Scientist: The surface in question is a helical face and the neighbouring strand of HypA, a hydrogenase maturation factor from a Candidatus Bathyarchaeota archaeon.

The target sequence is MLHEFSTAQTIIETIIKVAEKHNAKCVTEVNLEIGALTLLNIEQLTFSLKVLSEKTIVEGAKFKINYTPVKLKCLKCGYENIVKAEELNYEWPEFVFQFKCLKCGSKEVEAVEGKSCIIKDIKIKV

The starting 64-residue minibinder is QELRIRMRIRFRFEESNLNKKEKKKKRKLEFSLFLPAIESADFAVESDGNSGYGKTEELVLFIN

Backbone model:
């Protein structure tokens, strides 16, 4: 709840600043990609976005939100692999997300994608 | 007129750099540990059905 609400607030404030810079009368669509490792729940994020958009130029906008899968890179051998969002359980403790390289078995693995939230685009009426 | 603004504003959720031993603690998964920061921004402006590009560097300065 608080994680999603704080993130949604940042997103709405950013969208408003961009939309106002482009002389928008309103925002009609928002397209987001949510990294699976951000541990953001899409349903809770969507609710927070709708609440925070009320009485702003973003009110009533359609929110398109998708997960970005995790991309892992082995720091020892360089092998990369993808972990899909549905393979993660947000109720698991952090230590359960310790990944191993599928090629060499090293635990020295870095997530190079999946830790970000991205505002891809918006549609505005001018 | 309706426009599509491609911005690709990335908010990276990073752990604190205060102490690496502390990153083993569950504090990193609590609300206060995932602080969004703008990592990069690209944008282009598209009219409905057509595309065009705006200036991406201005957007980065404008946001933070």
């Amino acid at each position: 709840m608080l994680h999603e609400f704080s993130t949604a607030q940042t997103i709405i404030e950013t969208i408003i600043k961009v939309a106002e810079k482009h002389n928008a009368k309103c925002v009609t669509e928002v397209n987001l990609e949510i990294g699976a490792l951000t541990l953001l729940n899409i349903e809770q994020l969507t609710f927070s976005l709708k609440v925070l958009s009320e009485k702003t130029i973003v009110e009533g906008a359609k929110f398109k939100i998708n997960y970005t899968p995790v991309k892992l890179k082995c720091l020892k051998c360089g092998y990369e692999n993808i972990v899909k969002a549905e393979e993660l359980n947000y109720e698991w403790p952090e230590f359960v997300f310790q990944f191993k390289c599928l090629k060499c078995g090293s635990k020295e693995v870095e997530a190079v994608e999946g830790k970000s939230c991205i505002i891809k685009d918006i549609k505005i009426k001018v | 007129q309706e426009l599509r603004i491609r911005m690709r504003i990335r908010f990276r959720f990073e752990e604190s750099n205060l102490n690496k031993k502390e990153k083993k603690k569950k504090r990193k998964l609590e609300f206060s540990l995932f602080l969004p920061a703008i990592e990069s921004a690209d944008f282009a402006v598209e009219s409905d059905g057509n595309s065009g590009y705006g200036k991406t560097e201005e957007l980065v300065l404008f946001i933070n």

Colleague: All structures and outcomes here are computed, not measured. Each trial swaps binder residues in the best design so far, the reference.

Scientist: Binder Glu58 sits in a loop, and the starting design has no reliable pose. Which way does Glu58→Asp shift predicted affinity?

Colleague: Sharply upward, making this the reference. A pose emerges, yet Asp58 makes no lasting target contact, so contacts don't explain the gain.

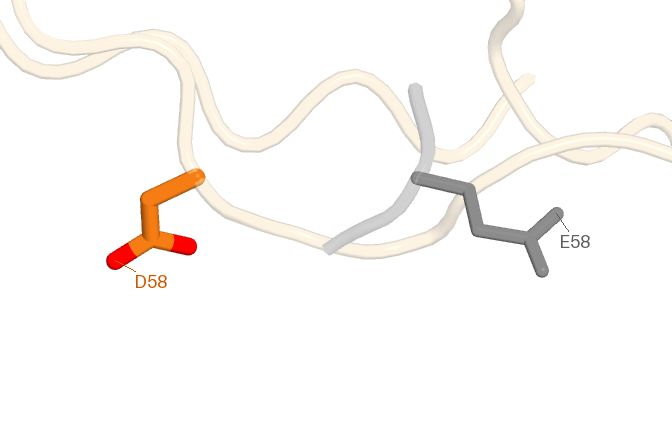
Glu58→Asp, old binder overlaid on the new pose, with no target residue near enough to draw (close-ups show old side chains gray, new ones orange and target residues blue). The close-ups each come from a single predicted structure, whose polar contacts are dashed; the discussion ignores those that don't recur across predictions.

Scientist: Next is Ile5→Asn + Phe11→Tyr + Arg12→Tyr + Phe43→Tyr. Ile5 and Phe43 touch target Val18, Phe11 meets target Thr10, Thr14 and Ile119, and Arg12 lies near target Lys115. A predicted upgrade?

Colleague: No, a large downgrade, with no dependable pose. Polar groups may suit those greasy contacts poorly, but no swap is isolated.

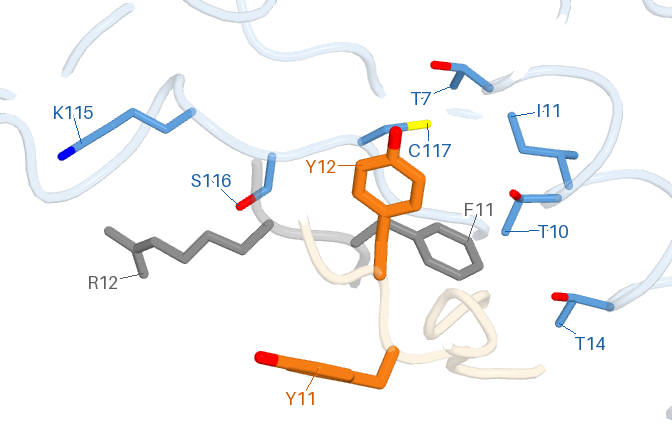
Phe11→Tyr and Arg12→Tyr overlaid on the earlier pose, near target Thr10, Thr14 and Lys115.

Scientist: On the binder's strands, Glu2 forms a salt bridge with target Lys123, and Ile9 rests on target Thr14. Briefly: Glu2→Gln + Ile9→Leu and predicted binding?

Colleague: Greatly impaired, with no credible placement. Glutamine gives up the charge and leucine favors strands less, so either could matter.

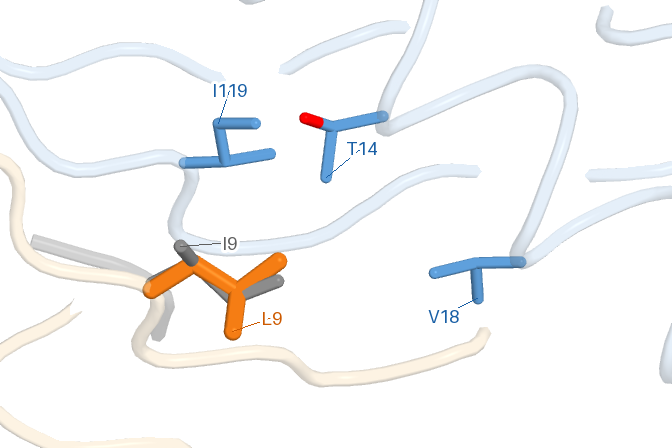
Ile9→Leu beside target Thr14, Val18 and Ile119.

Scientist: Phe11 lies against target Thr10, Thr14 and Ile119, with a backbone bond to target Cys117. Is Phe11→Ile predicted to bind worse than the reference?

Colleague: Yes, worse. The isoleucine keeps the backbone bond but misses target Thr14. The pose shifts, and the binder's helix loses contact with target Thr10, Glu13 and Lys17. The larger ring may help seat this design.

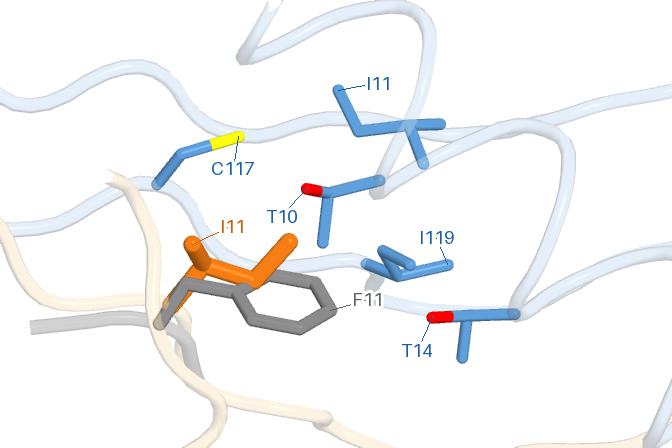
Phe11→Ile among target Thr10, Thr14, Cys117 and Ile119.

Scientist: Phe31, on the binder's helix, covers target Thr10, Glu13 and Thr14. If I only want predicted improvements, does Phe31→Leu qualify?

Colleague: It doesn't; predicted binding falls steeply. Leu31 holds no steady contact, and binder Phe13 and Leu35 lose contacts too. Leucine probably cannot span the surface the ring covers.

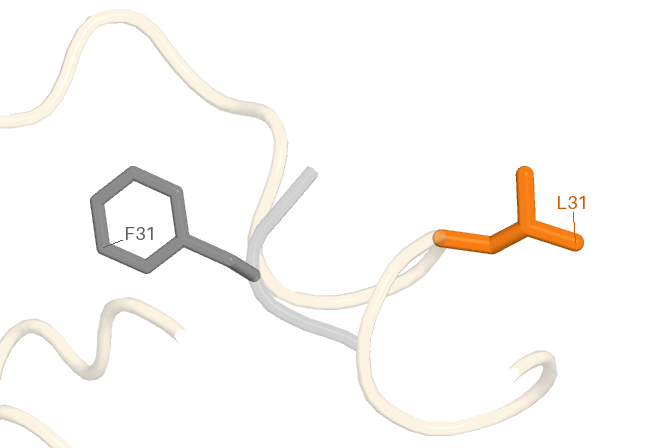
Phe31→Leu, old binder overlaid on the new pose, with no target residue near enough to draw.

Scientist: Phe13 nestles among target His3, Thr7, Thr38 and Cys117, while Glu39 has a backbone hydrogen bond to target Lys21. Which way does Phe13→Glu + Glu39→Tyr move affinity?

Colleague: Far downward, the prediction says, leaving no trustworthy pose. Putting a charge in the ring's niche is a plausible cause, though Tyr39 may contribute.

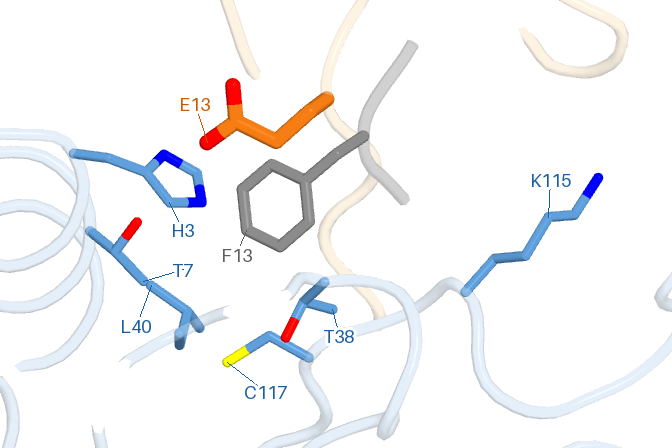
Phe13→Glu near target His3, Thr7, Thr38 and Cys117.

Scientist: Consider Arg4→His + Ile5→Val + Met7→Phe + Phe11→Val. Arg4 forms salt bridges with target Glu29 and Asp121, Ile5 and Met7 touch target Val18 and Ile122, and Phe11 meets target Ile119. Is this a predicted upgrade?

Colleague: No, a major downgrade, without a settled pose. Histidine probably weakens the charge pairing while the others reshape the hydrophobic fit.

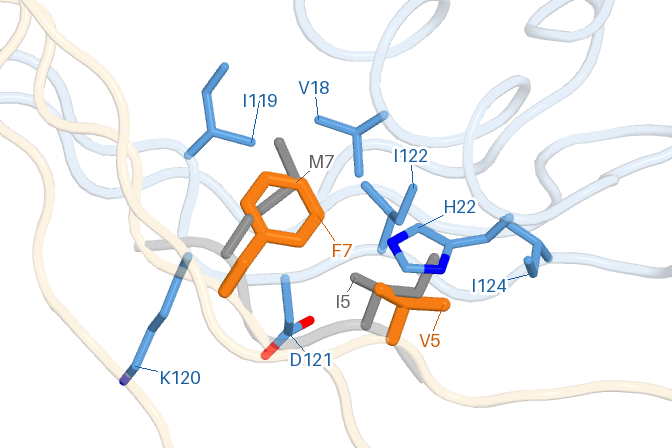
Met7→Phe and Ile5→Val near target Val18, Ile119 and Ile122.

Scientist: What about Leu3→Phe + Arg4→Ser + Arg27→His + Ala41→Gly and predicted binding? Leu3 touches target Ile124 and Val126, Arg4 has its salt bridges, Arg27 meets target Ser6, and Ala41's backbone bonds to target Lys21.

Colleague: It is badly impaired, and the placement becomes uncertain. Serine cannot replace those salt bridges, and glycine may loosen the loop, but the effects are entangled.

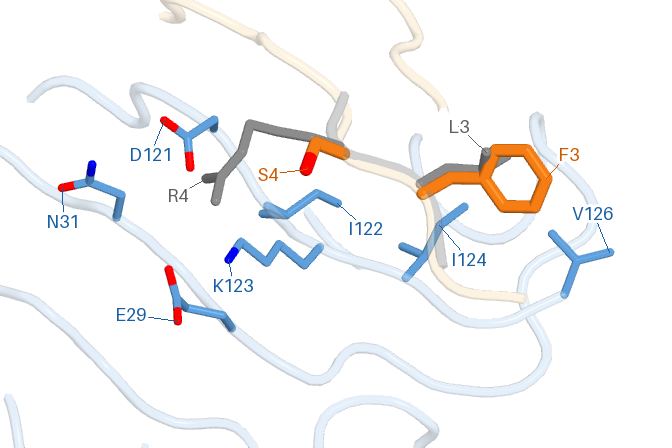
Leu3→Phe and Arg4→Ser near target Glu29, Asp121, Ile124 and Val126.

Scientist: Take Gln1→Met + Arg4→Lys + Arg8→Gly + Arg10→Asp. Besides Arg4's bridges, Gln1 and Arg8 pair backbones with the target, and Arg10 lies on target Ser116 and Ile118. Worse than the reference?

Colleague: Yes, far worse in the prediction, with no convincing pose. Lysine keeps the charge, but glycine and aspartate could undermine the backbone pairing, so lysine's own effect is unknown.

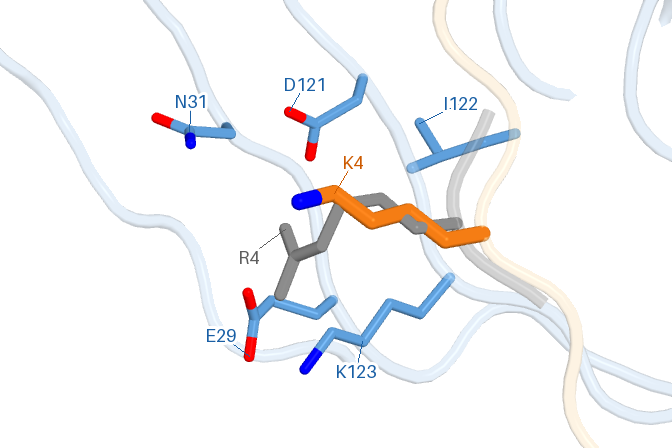
Arg4→Lys near target Glu29, Asp121 and Lys123.

Scientist: Neither strand residue Glu46 nor loop residue Asp58 steadily touches the target. Does Glu46→Asp + Asp58→Glu qualify as an improvement?

Colleague: It doesn't; predicted binding drops. Neither replacement makes steady contact, yet binder Phe31 and Leu35 lose contacts with the target's helix. This fits the earlier preference for Asp58 over glutamate, though the mechanism is unclear.

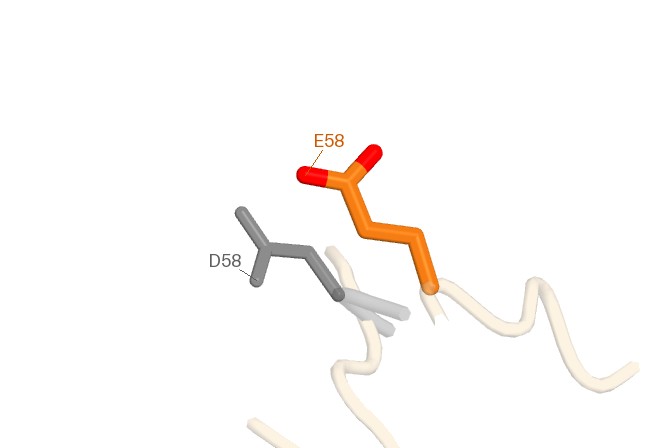
Asp58→Glu, old binder overlaid on the new pose, with no target residue near enough to draw.

Scientist: Arg10 rests on target Ser116 and Ile118, and Phe13 fills its niche by target Thr7 and Thr38. Where does Arg10→Met + Phe13→Tyr send affinity?

Colleague: Predicted affinity plunges, and no clear pose survives. The niche may lack room for a hydroxyl, although that swap isn't tested alone.

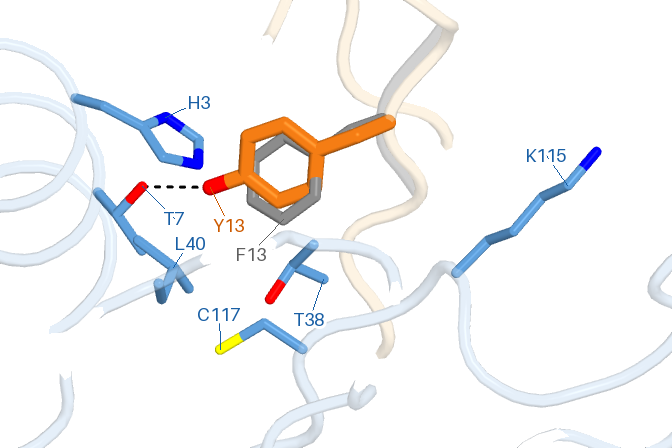
Phe13→Tyr near target His3, Thr7, Thr38 and Leu40.

Scientist: Leu3 pairs its backbone with target Ile124 and leans on that residue and target Val126. Is Leu3→Val an upgrade?

Colleague: No, a large predicted downgrade, with no reliable docking. Valine suits strands, so the likelier problem is its shorter reach toward those hydrophobic partners.

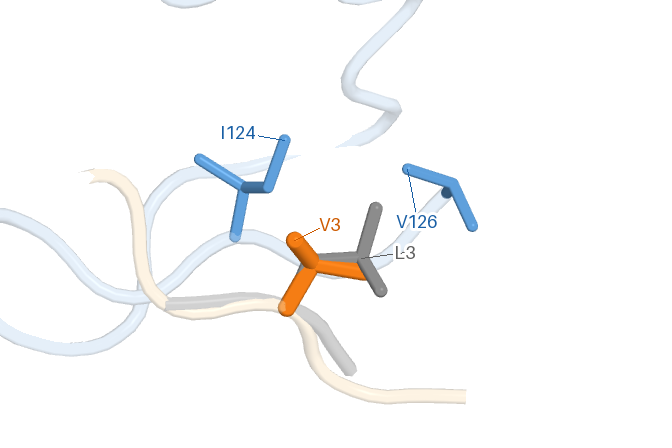
Leu3→Val beside target Ile124 and Val126.

Scientist: Now Arg6→Tyr + Arg10→Met + Phe31→Met + Leu35→Ser. Arg6 grazes target Lys120 and Asp121, Arg10 meets target Ser116 and Ile118, and Phe31 and Leu35 lie on the target's helix. The effect on predicted binding?

Colleague: It is impaired. Tyr6 touches target Asp121 and Met10 keeps arginine's partners, but Met31 and Ser35 make no stable contact. The pose shifts and the bonds to target Lys21 vanish, suggesting the binder's helix has lost its grip.

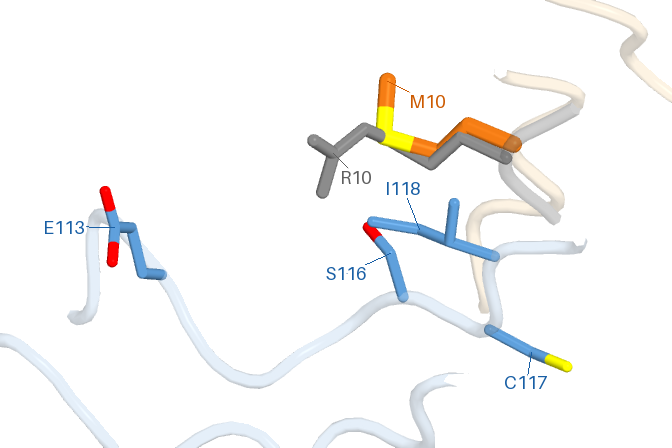
Arg10→Met near target Ser116, Cys117 and Ile118.

Scientist: Ile5 contacts target Val18, His22, Ile122 and Ile124, and Met7 shares that patch. Is Ile5→Asn + Met7→Tyr predicted to be worse?

Colleague: Yes, much worse, with no believable pose. A polar amide and a bulky ring both seem ill suited to this close hydrophobic packing.

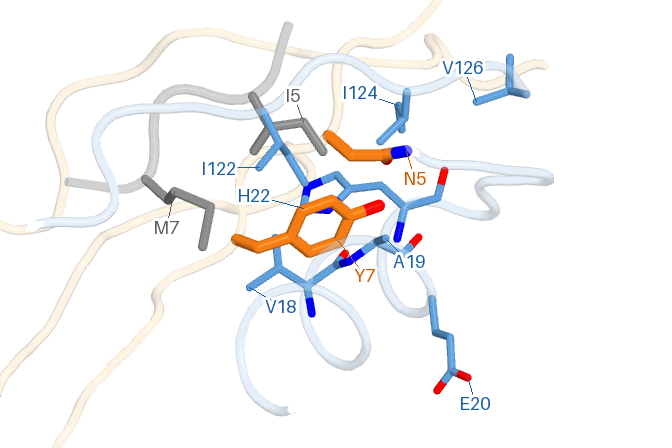
Met7→Tyr and Ile5→Asn overlaid on the earlier pose, near target Val18, His22 and Ile122.

Scientist: Does Met7→Trp + Arg10→Lys + Phe31→Tyr + Asp42→Gln qualify as a gain? Met7 touches target Val18, Ile119 and Ile122, Arg10 target Ile118, and Phe31 target Thr14, while Asp42 skims target Lys21.

Colleague: It doesn't; predicted binding falls heavily and the pose is unresolved. Every ring tried at binder position 7 accompanies a large loss, hinting at crowding, though always alongside other swaps.

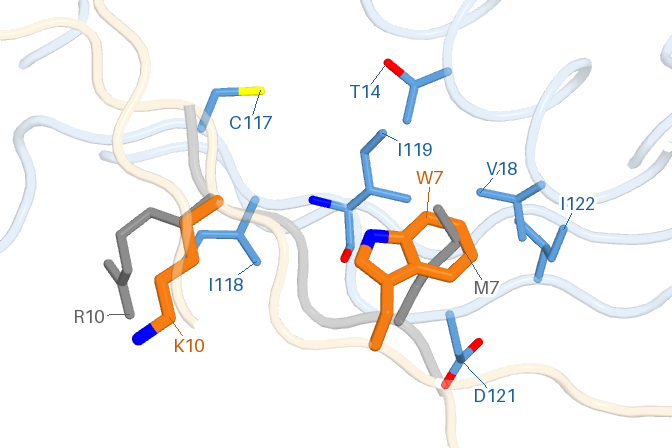
Met7→Trp and Arg10→Lys near target Val18, Ile118, Ile119 and Ile122.

Scientist: Arg12 sits near the like-charged target Lys115, and helix residue Lys24 has no regular contact. Which direction for Arg12→Glu + Lys24→Glu?

Colleague: Strongly upward in predicted affinity, and this becomes the reference. Glu12 hydrogen-bonds to target Ser116 and Glu24 brushes target Gln9, although binder Arg8 loses its backbone bonds. Relieving repulsion probably helps, but the credit belongs to the pair.

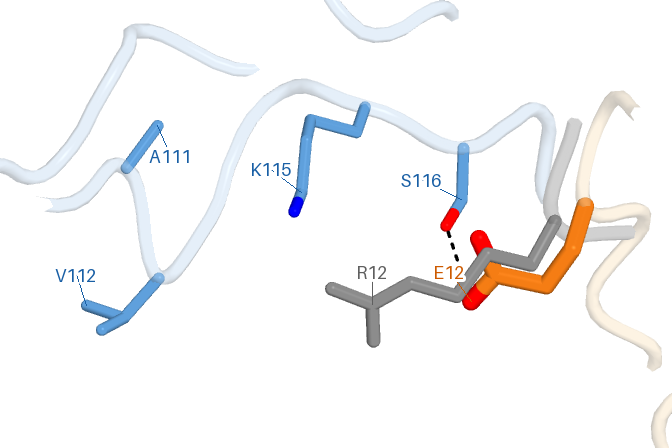
Arg12→Glu near target Lys115 and Ser116.

Scientist: Is Gln1→Ile + Arg4→Gln + Phe43→Gln + Leu61→Asn an upgrade? Gln1 meets target Val126, Arg4 bridges target Glu29 and Asp121, Phe43 covers target Val18 and His22, and Leu61 just reaches target Thr10.

Colleague: No, a severe predicted downgrade, with no secure pose. Losing Arg4's charge and Phe43's ring could each contribute.

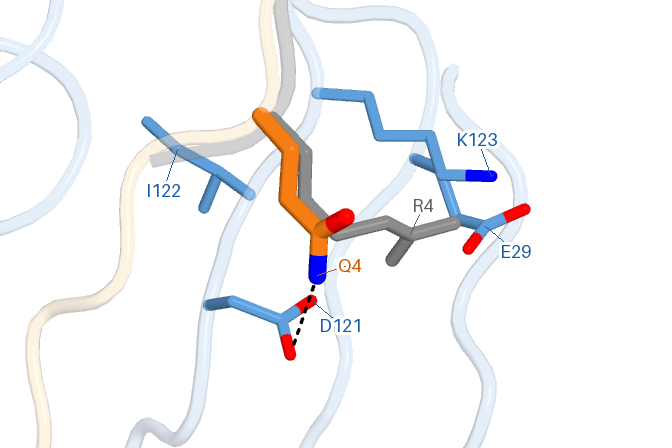
Arg4→Gln near target Glu29, Asp121 and Lys123.

Scientist: Then Phe11→Ile + Asp58→Asn + Val60→Thr + Ile63→Met. Phe11 touches target Thr10, Ile11, Thr14, Cys117 and Ile119. Asp58 and Val60 lack steady contacts, and Ile63 grazes target Thr7 and Thr10. What happens to predicted binding?

Colleague: It improves, and these swaps are kept. Met63 settles against target Ser6, Thr7 and Thr10, while binder Ile11 retains only its backbone bond, and Asn58 and Thr60 stay out of steady contact. Binder Arg8 regains its backbone bonds, and Arg10 replaces Glu12 in bonding to target Ser116. Phe11→Ile alone hurt an earlier reference, so methionine's reach may compensate, but nothing isolates that.

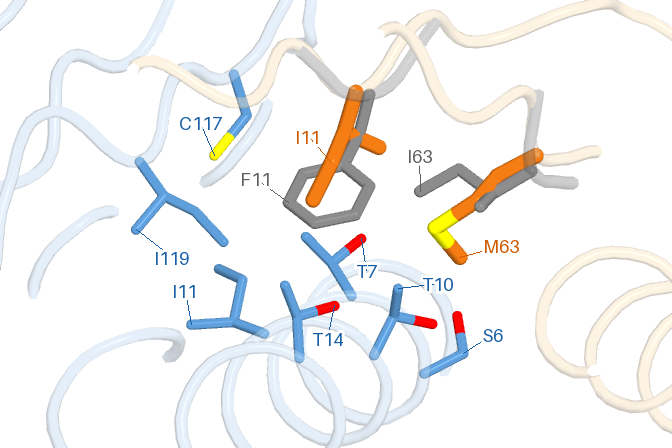
Phe11→Ile and Ile63→Met near target Ser6, Thr7, Thr10 and Cys117.

Scientist: Which design is best overall?

Colleague: That one, with a confidently modelled interface and predicted binding far above the start. It carries Phe11→Ile + Arg12→Glu + Lys24→Glu + Glu58→Asn + Val60→Thr + Ile63→Met.

Its sequence is QELRIRMRIRIEFEESNLNKKEKEKKRKLEFSLFLPAIESADFAVESDGNSGYGKTENLTLFMN

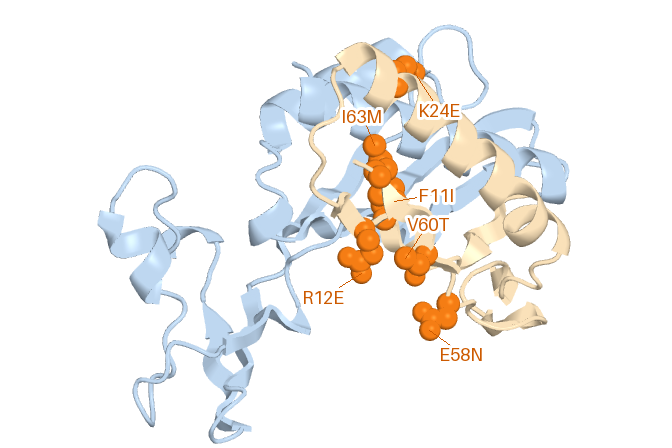
The final complex, target pale blue and binder pale orange, with side chains that differ from the start as orange spheres.

Scientist: So what does this target want?

Colleague: The predictions favor backbone pairing along target Cys117 to Val126, with aliphatic side chains at binder Leu3, Ile5, Met7 and Ile9. They favor Glu2 opposite target Lys123, Arg4 opposite target Glu29 and Asp121, and acidic residues at binder 12 and 24, taken together. Binder Phe13, Phe31, Leu35, Phe43 and Met63 supply hydrophobic cover for the target's helical face.

The clearest warnings are against shortening Leu3 or trading Phe31 for leucine, while position 11 depends on context. Combined swaps also argue, less firmly, against rings at binder 7, polar groups at 5 or 13, and positive charge beside target Lys115.